A glycine sits just past the end of a helix in the excisionase from Azospirillum. With no side chain to cover it, its backbone lies open to a partner, here a 125-residue nanobody. Every structure and outcome below is computed, and none has been confirmed by experiment.

The target sequence: MAKVDHKQPAPEPPRIEKAGYSVPEFCYGAGIGRSKAYELMGDGLIRFVTVGRRRIITDSPAEFLARVASNTGG

The starting nanobody: QVQLVESGGGSVQAGGSLRLSCAASGSTFSNYITGWFRQAPGKEREGVAALTMRGKPQYYADSVKGRFTVSLDNAKNTVYLQMNSLKPEDTALYYCAAVPPGVTTLGNPAYFAYWGQGTQVTVSA

Predicted starting complex, target first:
Amino acid sequence: MAKVDHKQPAPEPPRIEKAGYSVPEFCYGAGIGRSKAYELMGDGLIRFVTVGRRRIITDSPAEFLARVASNTGG
Amino acid sequence: QVQLVESGGGSVQAGGSLRLSCAASGSTFSNYITGWFRQAPGKEREGVAALTMRGKPQYYADSVKGRFTVSLDNAKNTVYLQMNSLKPEDTALYYCAAVPPGVTTLGNPAYFAYWGQGTQVTVSA
């Protein structure tokens, strides 16, 4: 049986990790409302930085969702 | 940076109550997520209760729900653990711990950065 092809696929470009989310982006990704996101930021349950008057959330929606189930208690 | 000192431990008979305190210096609890942890002899350290930077209770271990209450007094920069209906299995060294804000597993000691020396609680049958 002959070989599959003469060349390997090109290397994928380096992955650029999304370092920050606008509040609307985070809300979309996490499936929560803006009011809840501001509550969580004030409670310290998601991390953000402020650039001018804008908040940039620096935790990912996926990481947040993974933790929320283990933090539910009484 | 933040230093934590627990107090209020002691010996009590089953069914009794204790209130533990954790005083912070060098910073304020409003900059941290705070938790109470405990370690019985020969066992791993386990999460007991946690509260948010605003002092909202956010986590209780199933074994303490309905019996323990965590709270914050911002004016005194002190976190409390009110422990009611104590049982012999609550006997442990109790620690206060803090971590800067972010996504955190509140019952997992590995996420917490700053720790007190602990205060002993002993519950006799």

Numbering runs sequentially along each chain rather than by an antibody scheme. That glycine is the target's Gly44, and at the start it hydrogen-bonds to the backbone of the nanobody's Gly102. The nanobody's CDR2 loop gathers around target Asp43, while CDR3 reaches target Phe64, Arg67 and Asn71. Each candidate is built from, and compared with, the best design so far, called the parent sequence.

What does R54K + Y59E do in CDR2? It comes out behind in the prediction. The nanobody's Arg54 has a salt bridge to target Asp43 and a hydrogen bond to the Gly42 backbone, while its Tyr59 only grazes target Ser70 and Asn71. The candidate cannot be placed reliably, so its new contacts are unknown.

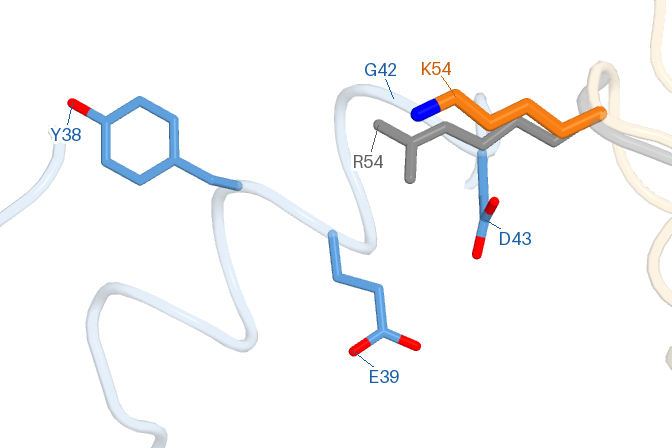
R54K laid onto the parent's pose near target Tyr38, Glu39, Gly42 and Asp43, with the old side chain gray, the new one orange and the target's residues blue. In every panel, a dashed line is a polar contact in that particular model; some don't hold up in repeat predictions, and the text doesn't count them.

How about R54K + V103A + T104I? The modelled interaction gets stronger, and this becomes the parent sequence. Lys54 gives up the salt bridge and simply rests against target Gly42. In CDR3, Ala103 still touches target Asp59 and Phe64, and its backbone gains hydrogen bonds to Leu45 and Arg67. The nanobody's Ile104 keeps a backbone bond to target Asn71. The smaller alanine may let the loop settle closer, though no swap is tested alone.

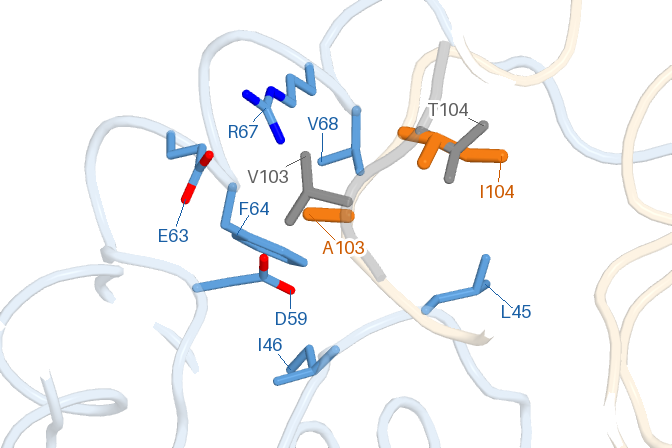
V103A + T104I among target Leu45, Asp59, Phe64 and Arg67.

Where does K56R + Q58N + I104L land? Far behind in the prediction. In the parent, Lys56 pairs with target Asp43, Gln58 leans on target Leu45, and the Ile104 backbone bonds to target Asn71. Each swap preserves chemical character, so length or shape may matter, but there is no dependable structure to check.

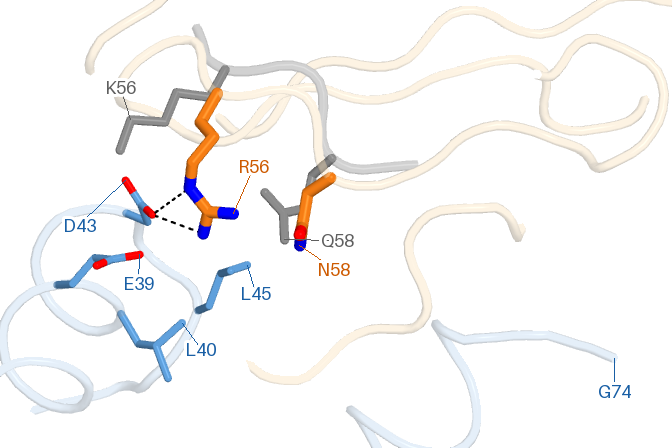
K56R + Q58N near target Glu39, Asp43 and Leu45.

What happens with K54R + Y59F + P101M? This candidate is much less likely to bind, by the model, and its position is uncertain. Arginine at 54 already fits in the starting design, which casts suspicion on the other swaps. The nanobody's Pro101 lies against target Gly44, and a flexible methionine could loosen that part of CDR3.

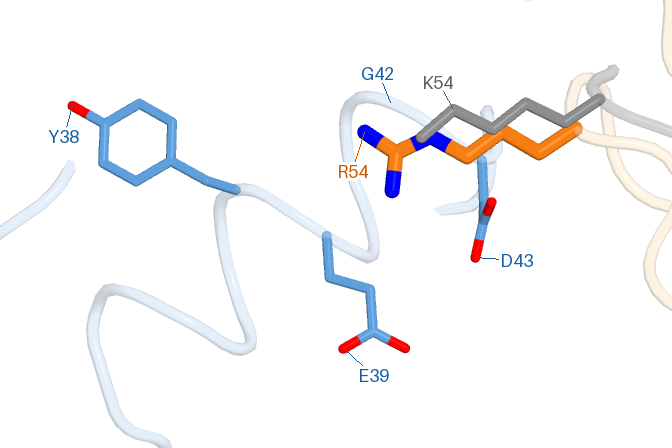
K54R beside target Tyr38, Glu39, Gly42 and Asp43.

And I33N + Q58V + G102S? These swaps are predicted to impair binding severely, leaving no clear docking arrangement. The parent's Ile33, in CDR1, covers target Gly44 and Leu45, its Gln58 also meets Leu45, and its Gly102 bonds to the Gly44 backbone. Polar asparagine may suit that patch poorly, and serine may crowd the close approach of the backbones.

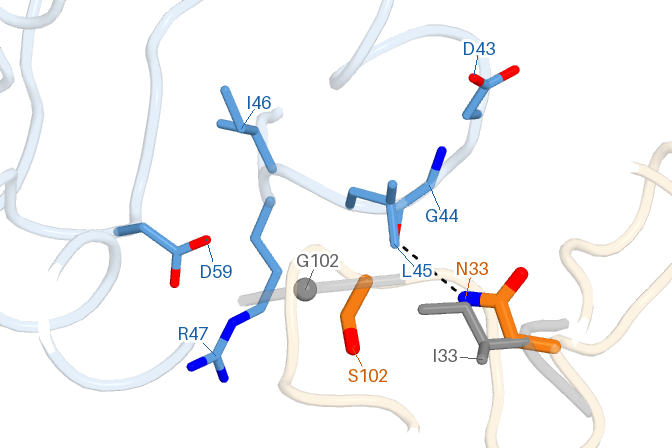
G102S + I33N around target Asp43, Gly44 and Leu45.

How does Y59R + L106V + Y111T fare? The modelled interaction gets much weaker. In the parent's CDR3, Leu106 sits against target Asn71, and Tyr111 both touches and hydrogen-bonds to target Arg67. The shorter replacements might not reach, although the new contacts cannot be resolved.

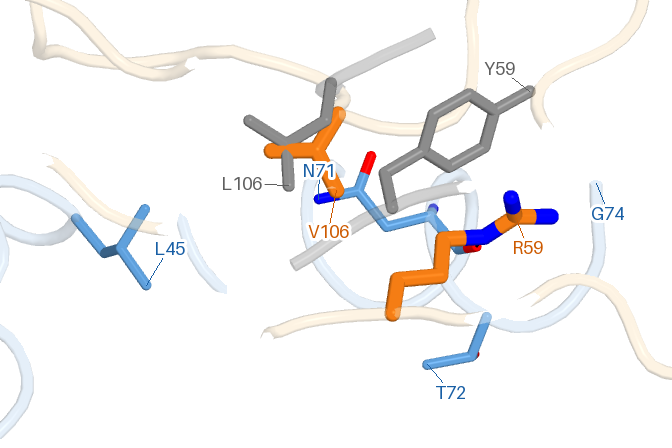
L106V + Y59R with target Leu45, Asn71, Thr72 and Gly74.

What comes of I33V + Y59D + Y111N? It falls well behind in the prediction, with no trustworthy placement. Valine trims the side chain facing target Gly44 and Leu45, and asparagine removes the ring beside target Arg67. Aromatic rings pair well with arginine's flat charged group, so that loss is a plausible contributor.

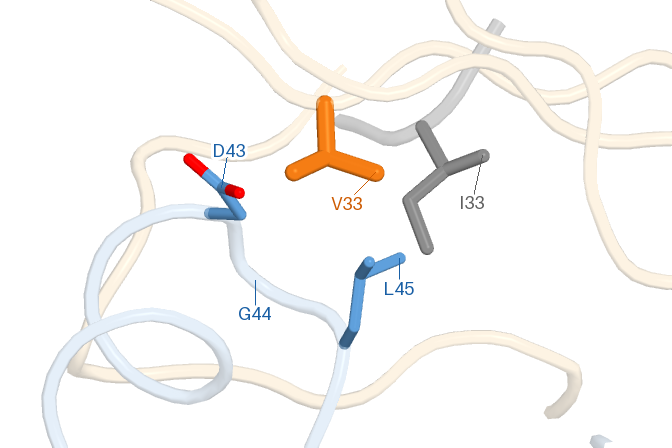
I33V next to target Asp43, Gly44 and Leu45.

What does M53I + P57L do? The pair is predicted to improve binding and is carried forward. Like the methionine before it, Ile53 bonds backbone to backbone with target Asp43 and touches Gly44. Leu57 reaches target Leu45 and Asn71, whereas proline only brushes Gly74. Nearby, the nanobody's Thr52 and Lys54 gain hydrogen bonds to target Asp43, while its Lys56 salt bridge and Ile33 packing fade. Neither swap can claim the gain alone.

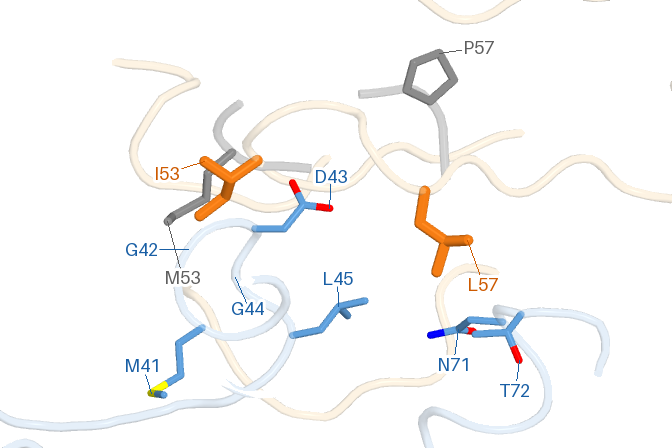
M53I + P57L with target Asp43, Gly44, Leu45 and Asn71.

How does the new parent sequence take Q58I + Y59E + F112Y? It becomes far less likely to bind, by the model. None of these nanobody positions holds a steady contact in the parent, and the candidate has no reliable fit, so contacts do not explain the drop.

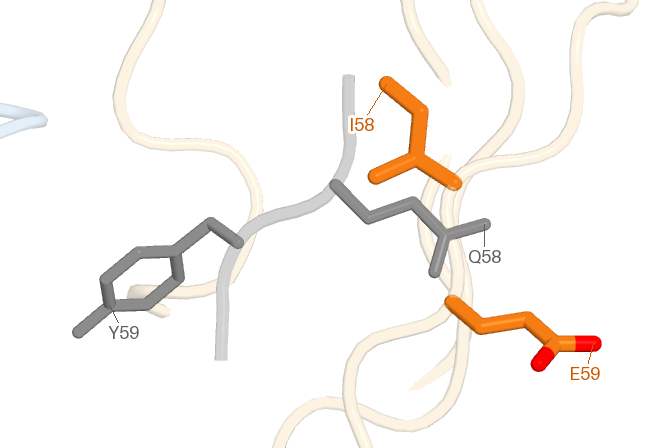
Q58I + Y59E, with no target residue close enough to be drawn.

What about just Q58I + Y59E? This also comes out far behind in the prediction. The CDR2 pair is therefore enough to do the damage without F112Y, though the structural cause remains unclear.

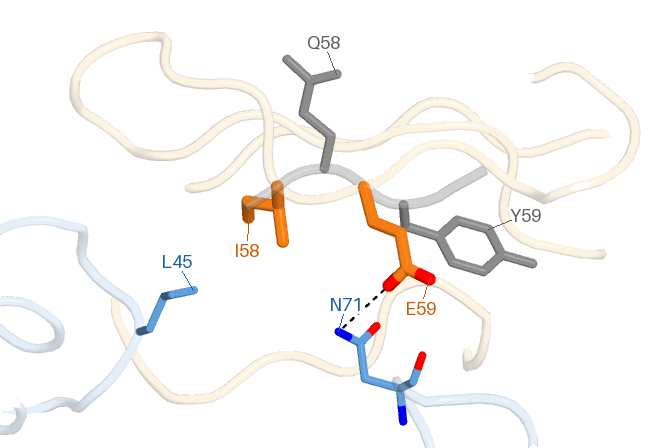
Q58I + Y59E near target Leu45 and Asn71.

What is the effect of T52L + G55Y? The modelled interaction weakens sharply, and no convincing complex emerges. In the parent, Thr52 and the Gly55 backbone both hydrogen-bond to target Asp43. Leucine lacks threonine's hydroxyl, and a bulky tyrosine may distort the turn around that aspartate.

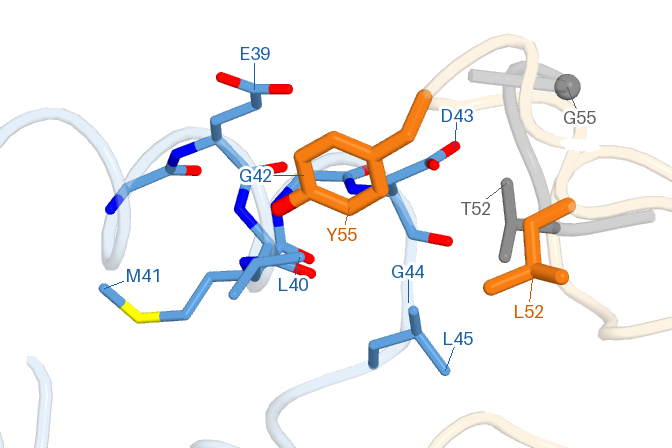
G55Y + T52L laid onto the parent's pose, along the target stretch from Tyr38 to Leu45.

Where does Y59E + F112Y end up? It is predicted to impair binding heavily. Neither original residue has a lasting hold on the target, and the candidate's geometry is uncertain, so the contacts again offer no explanation.

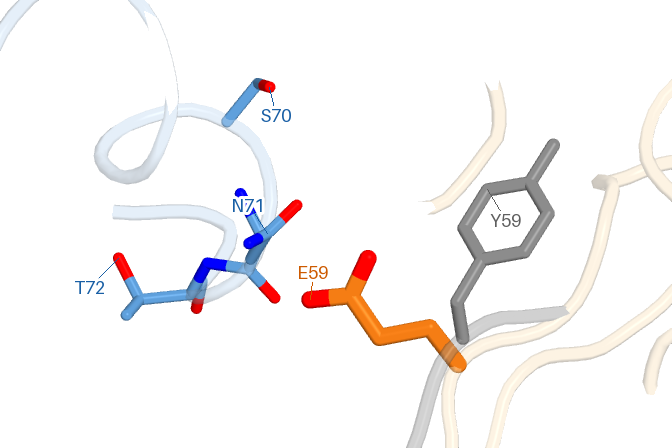
Y59E laid onto the parent's pose beside target Ser70, Asn71 and Thr72.

And L57P + Y59E + F112Y? By the model, this candidate is much less likely to bind. Restoring proline removes the leucine that touches target Leu45 and Asn71, but without a credible structure the drop cannot be pinned on that loss.

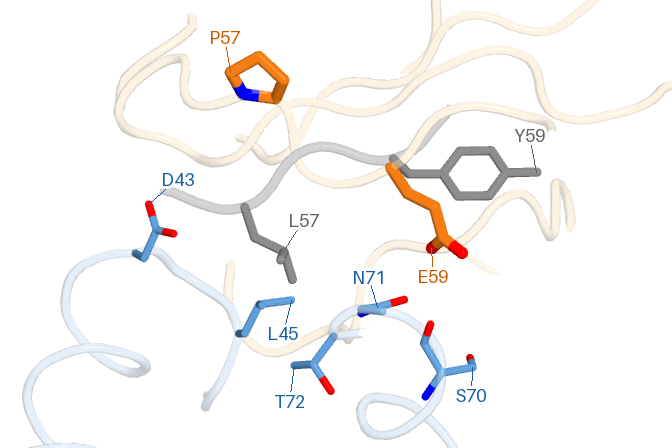
L57P + Y59E laid onto the parent's pose near target Leu45, Asn71 and Thr72.

What does P101N + I104M do in CDR3? It trails far behind in the prediction, with its contacts unresolved. The parent's Pro101 rests on target Gly44, and its Ile104 backbone bonds to target Asn71. Proline and branched isoleucine both restrict backbone motion, so their replacements may leave the loop too mobile.

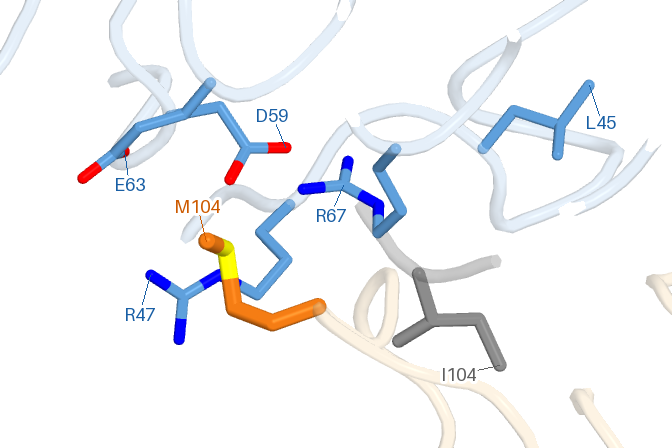
I104M with target Leu45, Arg47, Asp59, Glu63 and Arg67.

How about I33V + I53P + G55A? The modelled interaction becomes far weaker, and the nanobody finds no definite seat. The parent's Ile53 and Gly55 both use their backbones to bond with target Asp43. Proline has no amide hydrogen to donate, and alanine disfavors some of glycine's backbone angles, so either could upset this turn.

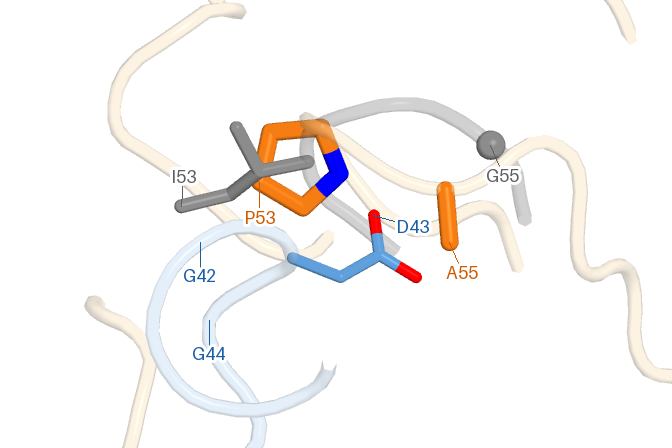
I53P + G55A laid onto the parent's pose by target Gly42, Asp43 and Gly44.

What happens with L57P + Y59E? It comes out ahead in the prediction and becomes the parent sequence. Pro57 gives up leucine's contacts, but Glu59 now lies against target Asn71 and Thr72, hydrogen-bonding to the Thr72 side chain and the backbone of Thr72 and Gly73. A carboxylate is a good acceptor for such hydroxyl and amide groups. The nanobody's Lys56 regains its salt bridge to target Asp43 as Thr52 and Lys54 lose their bonds there, and its Ile33 and Leu106 close onto target Leu45.

Context matters here. This candidate differs from the much poorer L57P + Y59E + F112Y only by keeping Phe112, so that added hydroxyl is costly, for reasons the contacts do not reveal. Glu59 may also depend on its surroundings, since every earlier candidate carrying it loses.

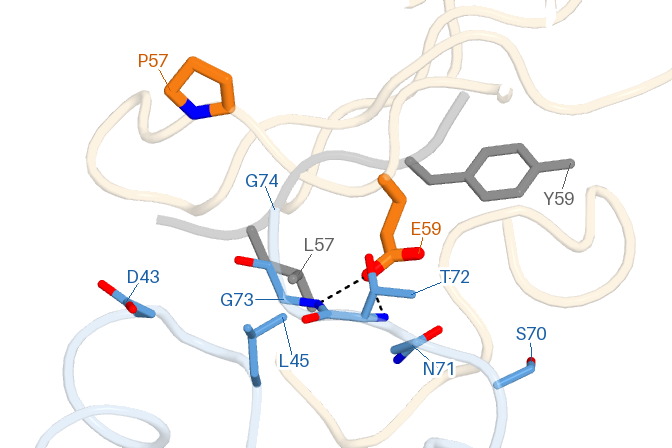
Y59E + L57P with target Leu45, Asn71, Thr72 and Gly73.

That candidate is the best overall, carrying M53I + R54K + Y59E + V103A + T104I. It comes out far ahead of the start in the prediction, with moderate confidence in the modelled interface.

Its sequence: QVQLVESGGGSVQAGGSLRLSCAASGSTFSNYITGWFRQAPGKEREGVAALTIKGKPQEYADSVKGRFTVSLDNAKNTVYLQMNSLKPEDTALYYCAAVPPGAITLGNPAYFAYWGQGTQVTVSA

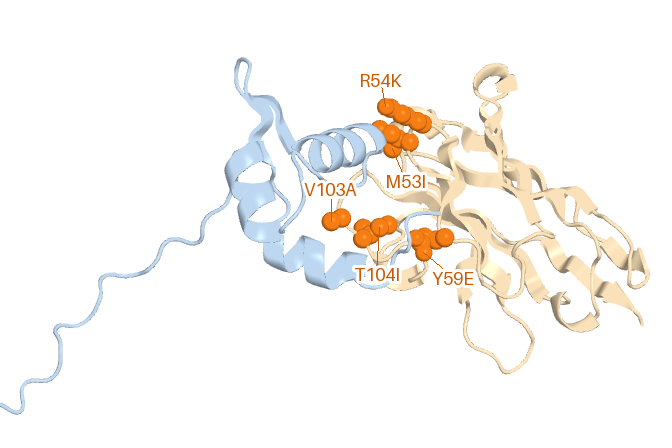
The whole final complex, with the target pale blue, the nanobody pale orange and the side chains that differ from the start as orange spheres.

So what does this target want? The predictions favor a binder that meets its Asp43, Gly44 and Leu45 backbone to backbone, here through Ile53, Gly102 and a small Ala103. Around that core, they favor a positive Lys56 facing target Glu39 and Asp43, hydrophobic Ile33 and Leu106 against target Leu45, and an aromatic Tyr111 on target Arg67. The CDR3 backbone at 104 and 106 holds target Asn71. An acidic Glu59 suits target Thr72 and Gly73, at least alongside Pro57 and the other retained swaps.

The predictions argue against tyrosine at nanobody position 112. Less certainly, because those swaps come in groups, they also discourage replacing the binder's Gly55, Gly102 or Pro101, putting leucine at 52 or proline at 53, changing Gln58, and shrinking Ile33 or Tyr111.